# Replacements in a minibinder against a Rheinheimera tetratricopeptide repeat protein

The target was a tetratricopeptide repeat protein from Rheinheimera, possibly a single domain of it.

Target sequence: MDTIEQWKHLIRHANSAFAHEHFQLAAALYQQAALLLAEAWPDYQQQIQAADSHHGQDSITLLIICFSISIQNLAETYARQQRWRRCLSTLNRSLTQVQQLQQTIPSAHPANVALLRESCNLRRELCRLSQLSAQPTPSSSGATMLPASPSVH

Starting binder sequence: MVELIEIIMQVMFGGTEKAYRYLRDKYRSGEISKEDAKELANELLEKAEEEGDEEVIEKVKELMEEVS

In silico complex, binder last:
Amino acid sequence: MDTIEQWKHLIRHANSAFAHEHFQLAAALYQQAALLLAEAWPDYQQQIQAADSHHGQDSITLLIICFSISIQNLAETYARQQRWRRCLSTLNRSLTQVQQLQQTIPSAHPANVALLRESCNLRRELCRLSQLSAQPTPSSSGATMLPASPSVH
Amino acid sequence: MVELIEIIMQVMFGGTEKAYRYLRDKYRSGEISKEDAKELANELLEKAEEEGDEEVIEKVKELMEEVS
Repeated sequence: MDTIEQWKHLIRHANSAFAHEHFQLAAALYQQAALLLAEAWPDYQQQIQAADSHHGQDSITLLIICFSISIQNLAETYARQQRWRRCLSTLNRSLTQVQQLQQTIPSAHPANVALLRESCNLRRELCRLSQLSAQPTPSSSGATMLPASPSVH
Repeated sequence: MVELIEIIMQVMFGGTEKAYRYLRDKYRSGEISKEDAKELANELLEKAEEEGDEEVIEKVKELMEEVS
């Protein structure tokens, strides 16, 4: 099965779980979706160096976009669970991963454009969710020091 | 081209409010055509209606008027 088709199956399942407020399942599936794409990355990089440059360029761009969506949905899932440290660390780690990948791709390659754009998108989400995590709510403020009993409210 | 692909993927697989912001900004900046924006707004409206997100429904309808 094609990697993007496998990703679509995982993301649809994760989105359904998210919609039903099954956030532990949704987080696991979003993480699975992100891992699937990260594990496929070396094969896509090899295709960039191959003669089939048109297919490789489109495929790696799509993979980058799908990875970014997976991470953003995962972070939103952690935010809905009020797991703010996990939410923000997920975005920070993924931003680092995207920046590391940029170093392995020629600066003129279209994939580098996609990596730059998704870095900006991830930074934007990091900023938004950081601000949201700081907004005072009585239950949220009381629970931030000890996440011993995450609520699914 | 990268912009259109990402907007399509956001509409299909992302959060509806985030997808609305993305579509709005790309249309207003001229990065996507009026025809593409109209089609994607229709897709986003269907998704927002399915999810029952009344705030996003209103926002998308306003965007559709702006595009038409």

All structures and binding outcomes described here were computational predictions, not measurements.

Step 1. The starting binder, as the first incumbent, received p.Glu6Met and p.Arg21Tyr. Glu6, in helix 1, had touched target Ile65, hydrogen-bonded to Asn121 and formed a salt bridge with Arg117, while lying near the like-charged Glu118. Arg21, in helix 2, had paired with target Glu125, close to Arg128. The pair was predicted to be strongly deleterious and was dropped. No reliable binding arrangement emerged, and the effects of removing the two charges could not be separated.

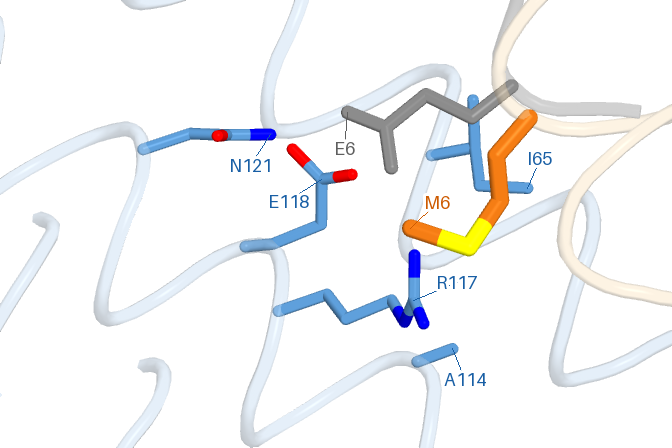
Position 6 in p.Glu6Met, with the old side chain gray, the new one orange, and target Ile65, Arg117, Glu118 and Asn121 blue. These views use one predicted model apiece and draw its polar contacts as dashes; only those that persist from model to model count as bonds in the text.

Step 2. Next came p.Gly15Pro and p.Ser29Glu. Loop residue Gly15 had only grazed target Asn73, and Ser29 in helix 2 had no lasting partner. These replacements were predicted to be strongly beneficial, giving a new incumbent. Pro15 rested against target Phe18 and Asn73, Glu29 formed a salt bridge with Arg124, and binder Arg21 switched from Glu125 to Glu76. A stiffer, better-packed loop and an added charge pair could both have helped.

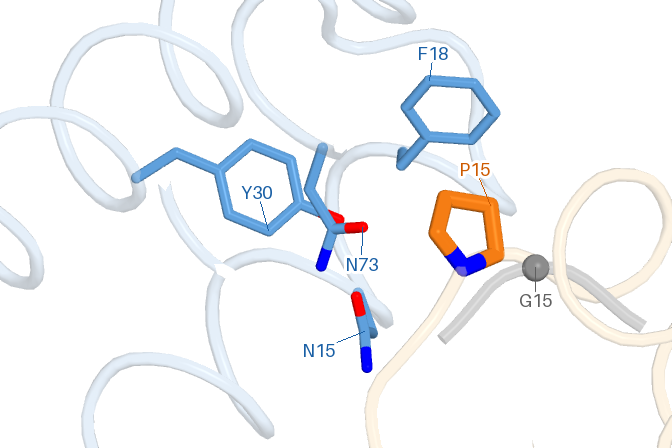
The p.Gly15Pro replacement beside target Asn15, Phe18, Tyr30 and Asn73.

Step 3. The replacement p.Phe13Leu altered a loop residue that had nestled against target Trp7, Lys8 and Ile11, with backbone hydrogen bonds to Asn15 and Asn73. Its predicted effect was severely deleterious, and Phe13 stayed. The model could no longer place the binder with confidence. Leucine is also hydrophobic, so the site probably needed the size and flat face of the aromatic ring.

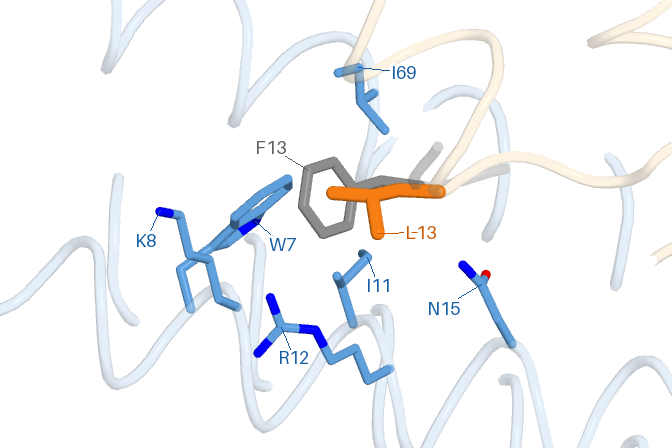
The p.Phe13Leu replacement among target Trp7, Lys8, Ile11 and Arg12.

Step 4. In helix 2, p.Lys18Leu replaced a lysine that had lain against target Gln72 and Asn73 and hydrogen-bonded to the latter. It was predicted to be highly deleterious and was discarded. Leu18 touched target Gln72 and Glu125, while binder Pro15 lost Phe18 and binder Phe13 lost Lys8 and Asn15. Leucine's side chain cannot donate a hydrogen bond, and losing that link may have unsettled the neighboring loop.

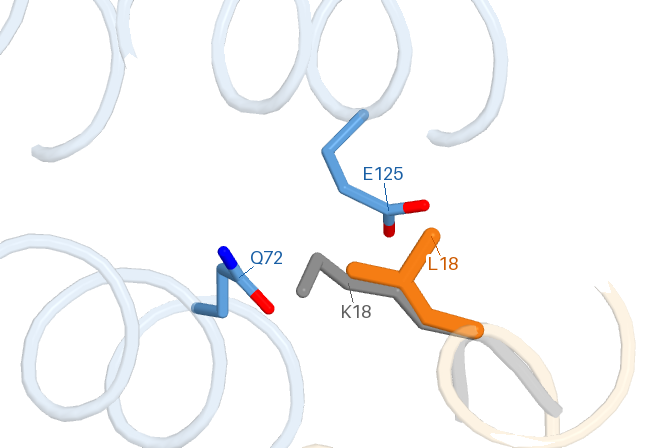
The p.Lys18Leu replacement near target Gln72 and Glu125, with the earlier binder superimposed on the variant's pose.

Step 5. This step combined p.Glu3Asp and p.Gln10Val. Glu3, near the N terminus, had formed a salt bridge with target Arg117, and Gln10 in helix 1 had touched Ile69. The combination was predicted to be strongly deleterious, so the incumbent stood. No dependable pose was found. Both side chains became shorter, and valine is a poor helix former, but neither replacement was tested alone.

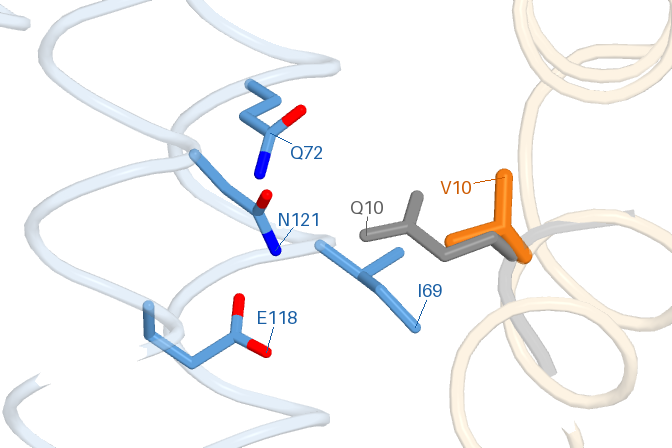
The p.Gln10Val replacement with target Ile69, Gln72, Glu118 and Asn121.

Step 6. The replacements p.Glu6Arg and p.Pro15Trp were made together. Glu6 had contacted target Ile65 and Asn121 near Glu118, and Pro15 had sat against Phe18 and Asn73. A large deleterious effect was predicted, and neither was kept. The binder's placement became uncertain. Arginine might have been repelled by target Arg117, or tryptophan might have been too bulky for proline's niche.

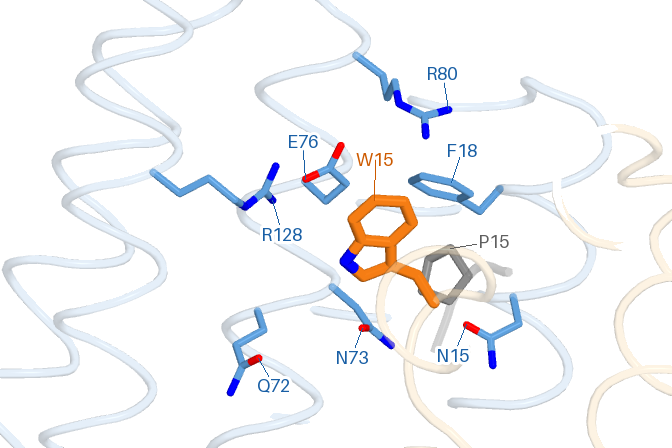
The p.Pro15Trp replacement near target Asn15, Phe18, Asn73 and Glu76.

Step 7. Here p.Glu3Pro and p.Arg21Gln changed two salt-bridging residues, Glu3 having paired with target Arg117 and Arg21 with Glu76. Together they were predicted to be highly deleterious and were rejected. Pro3 only brushed Arg117, and Gln21 found no stable partner. The binder shifted, and its Phe13 lost target Lys8 and Asn15. The two charge pairs may have helped hold it in register, though their shares were unknown.

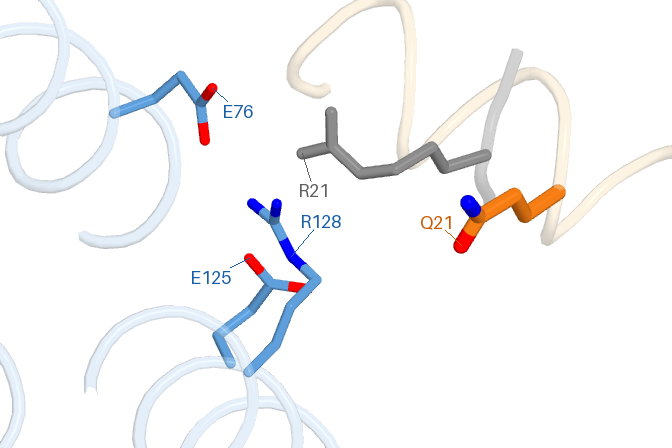
The p.Arg21Gln replacement facing target Glu76, Glu125 and Arg128.

Step 8. With p.Lys18Glu, the charge was reversed on the residue that had touched target Gln72 and hydrogen-bonded to Asn73. The prediction was severely deleterious, and lysine remained. No credible complex was obtained. Like leucine, glutamate lacks lysine's positive, hydrogen-donating tip, and it may also have been repelled by nearby target Glu76.

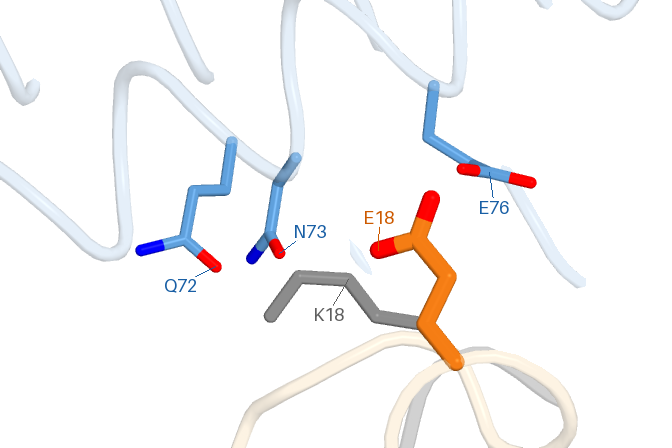
The p.Lys18Glu variant overlaid on the earlier design's pose, with target Gln72, Asn73 and Glu76.

Step 9. The replacement p.Ile32Val trimmed a loop residue that had made no persistent contact with the target. It was predicted to be beneficial and joined the incumbent. Val32 stayed clear of the target too, so the contacts did not explain the gain.

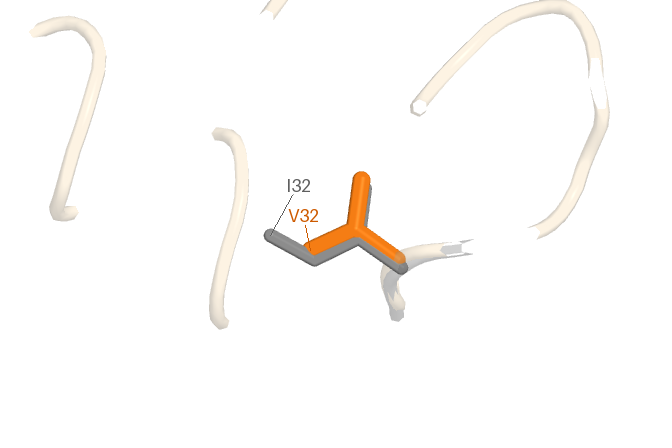
The p.Ile32Val replacement, with no target residue close enough to be drawn.

Step 10. Then p.Phe13Asp was paired with p.Arg21His. Phe13 had leaned on target Trp7, Lys8 and Ile11, and Arg21 had bridged to Glu76. The result was predicted to be strongly deleterious, leaving the incumbent unchanged. The model gave no trustworthy pose. Since even leucine had been poorly tolerated at position 13, a small charged residue there could have sufficed, although histidine's shorter reach may have contributed.

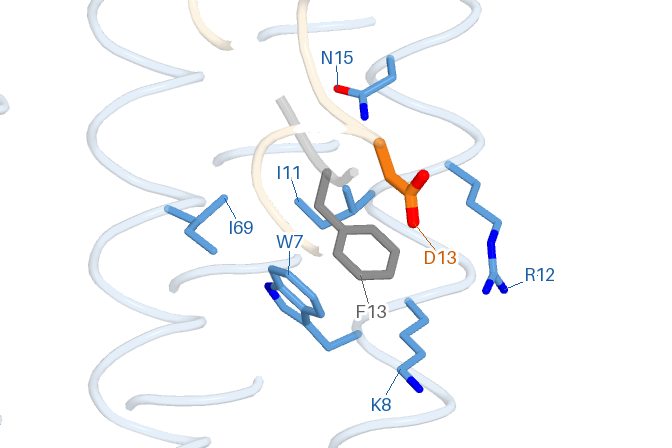
The p.Phe13Asp replacement overlaid on the earlier design's pose, beside target Trp7, Lys8, Ile11 and Arg12.

Step 11. In p.Glu29Phe, an aromatic ring replaced the glutamate that had paired with target Arg124. This was predicted to be deleterious, though less so than the earlier losses, and Glu29 was retained. Phe29 made no sustained target contact, and binder Lys18 stopped resting on Asn73. Made alone, this replacement suggested that the salt bridge had supplied part of the gain in step 2.

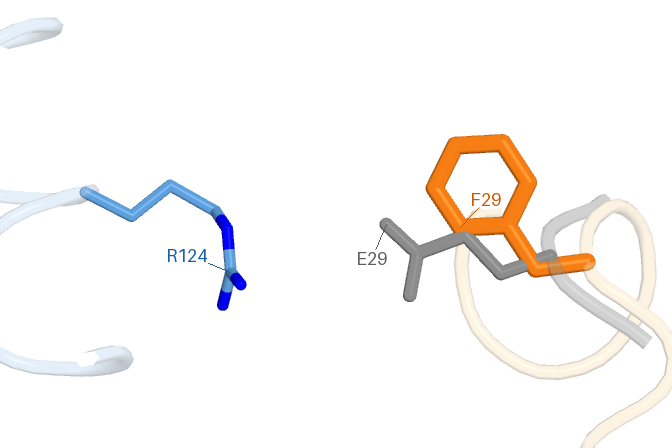
The p.Glu29Phe replacement opposite target Arg124.

Step 12. Back in helix 1, p.Gln10His changed the residue lying against target Ile69. The model predicted a beneficial effect, and the variant became the incumbent. His10 kept Ile69 and added a hydrogen bond to target Glu118, although binder Glu6 lost its bond to Asn121 and Lys18 its packing against Asn73. The imidazole ring seemed to suit a spot with both a hydrophobic surface and an acidic partner.

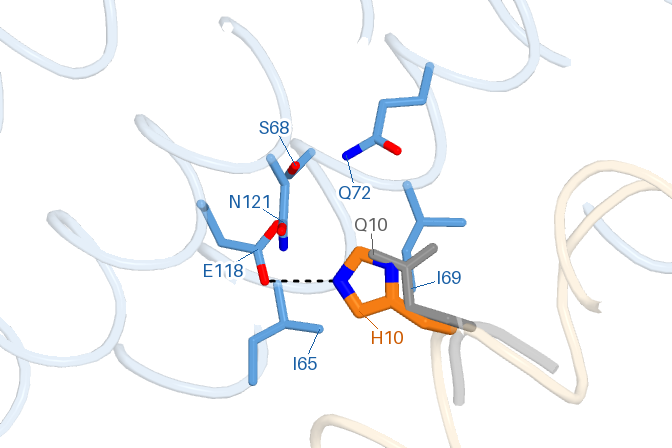
The p.Gln10His replacement among target Ile65, Ile69, Glu118 and Asn121.

Step 13. The replacement p.Gly14Asn added a side chain to a loop position that had only skimmed target Asn15 and Asn73. It was predicted to be highly deleterious and was not adopted. Asn14 hydrogen-bonded to Asn73, but binder Phe13 and Lys18 both lost their bonds to that residue, and Lys18 no longer lay against Gln72. A side chain this large and polar apparently displaced more useful interactions than it supplied.

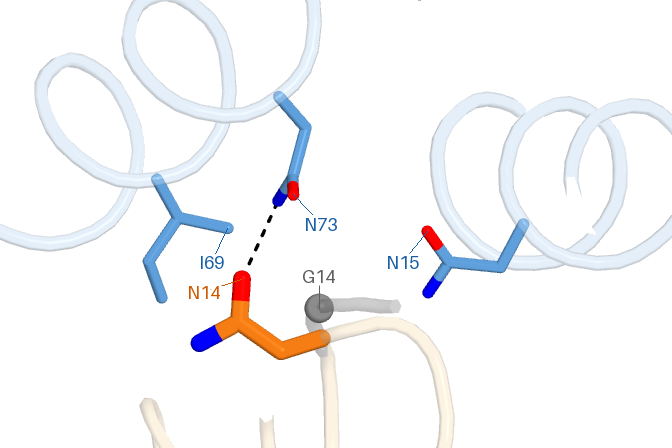
The p.Gly14Asn replacement near target Asn15, Ile69 and Asn73.

Step 14. On its own, p.Glu6Ala shortened a residue that had touched target Ile65 and formed a salt bridge with Arg117, near Glu118. The change was predicted to be neutral, and the incumbent kept Glu6. Ala6 still touched Ile65, while binder Met9 gained a contact with Ile65 and Tyr22 a hydrogen bond to Asn121. These contacts, with relief of repulsion from Glu118, may have offset the lost bridge. Losing glutamate was therefore unlikely to explain steps 1 and 6 by itself.

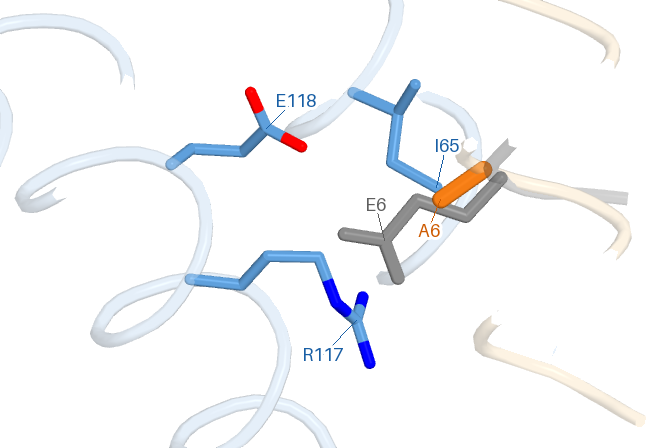
The p.Glu6Ala replacement with target Ile65, Arg117 and Glu118.

Step 15. This step joined p.Val2Glu to p.Arg21Phe. Val2 had no regular target partner, whereas Arg21 had bridged to target Glu76 and Glu125 while lying against Arg128. Predicted to be strongly deleterious, the pair was set aside. Glu2 sat near the like-charged target Asp58, and Phe21 held no contact. Binder Lys18 also lost its bond to Asn73, and Glu29 its bridge to Arg124. New repulsion and lost attraction were both plausible causes.

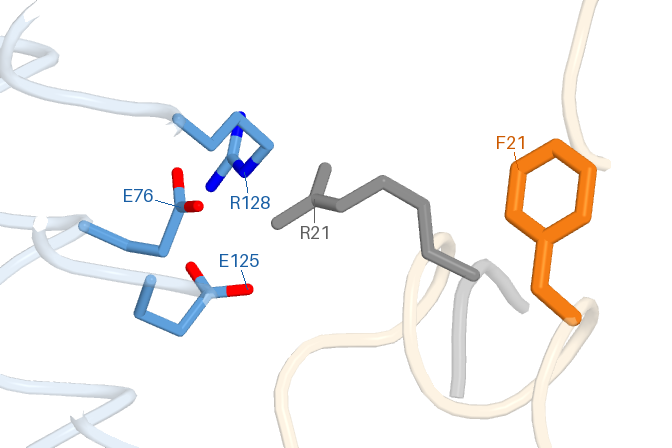
The p.Arg21Phe replacement facing target Glu76, Glu125 and Arg128.

Step 16. The replacements p.Ile5Ser and p.Gly14Ala came together. Ile5 in helix 1 had no consistent target contact, and Gly14 had lightly touched target Asn15 and Asn73. They were predicted to be beneficial and were carried forward. Neither position gained a contact, but binder Lys18 moved its hydrogen bond from Asn73 to Gln72. Alanine may have steadied the loop without asparagine's crowding, though the contacts left the gain unexplained and neither replacement could take sole credit.

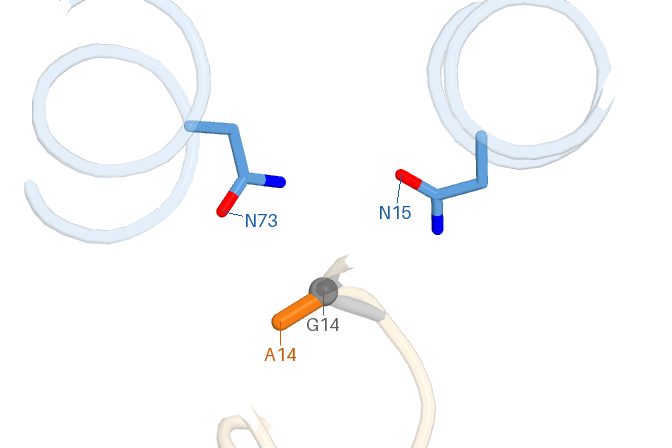
The p.Gly14Ala replacement beside target Asn15 and Asn73.

The best design overall carried p.Ile5Ser, p.Gln10His, p.Gly14Ala, p.Gly15Pro, p.Ser29Glu and p.Ile32Val. It was predicted to bind far better than the starting binder, with a confidently modelled interface.

Final binder sequence: MVELSEIIMHVMFAPTEKAYRYLRDKYREGEVSKEDAKELANELLEKAEEEGDEEVIEKVKELMEEVS

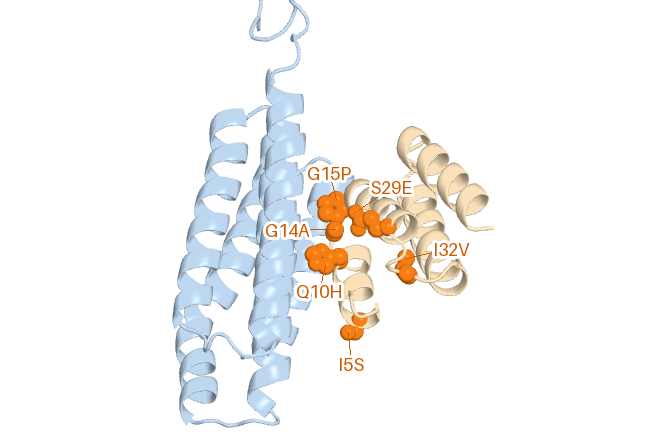
The final complex, with the target pale blue, the binder pale orange, and side chains that differ from the start shown as orange spheres.

On this helical target surface, the predictions favored an aromatic anchor at binder position 13, where phenylalanine met target Trp7, Lys8, Ile11 and Arg12, with binder Met9 packed nearby on Trp7 and Leu62. The adjoining loop fared best with a very small residue at position 14 and proline at 15, against target Phe18 and Asn73. Histidine at position 10 served both target Ile69 and Glu118.

Along helix 2, the predictions favored complementary polar side chains: lysine at 18 to donate a hydrogen bond to target Gln72 or Asn73, glutamate at 29 for Arg124, and probably arginine at 21 for Glu76. Every variant lacking Arg21 fared much worse, but each also carried a second replacement. Position 6 accepted alanine about as well as glutamate.

The changes the predictions disfavored most clearly were removing the ring at position 13, placing asparagine at 14, making 18 hydrophobic or acidic, and trading the charge at 29 for an aromatic ring.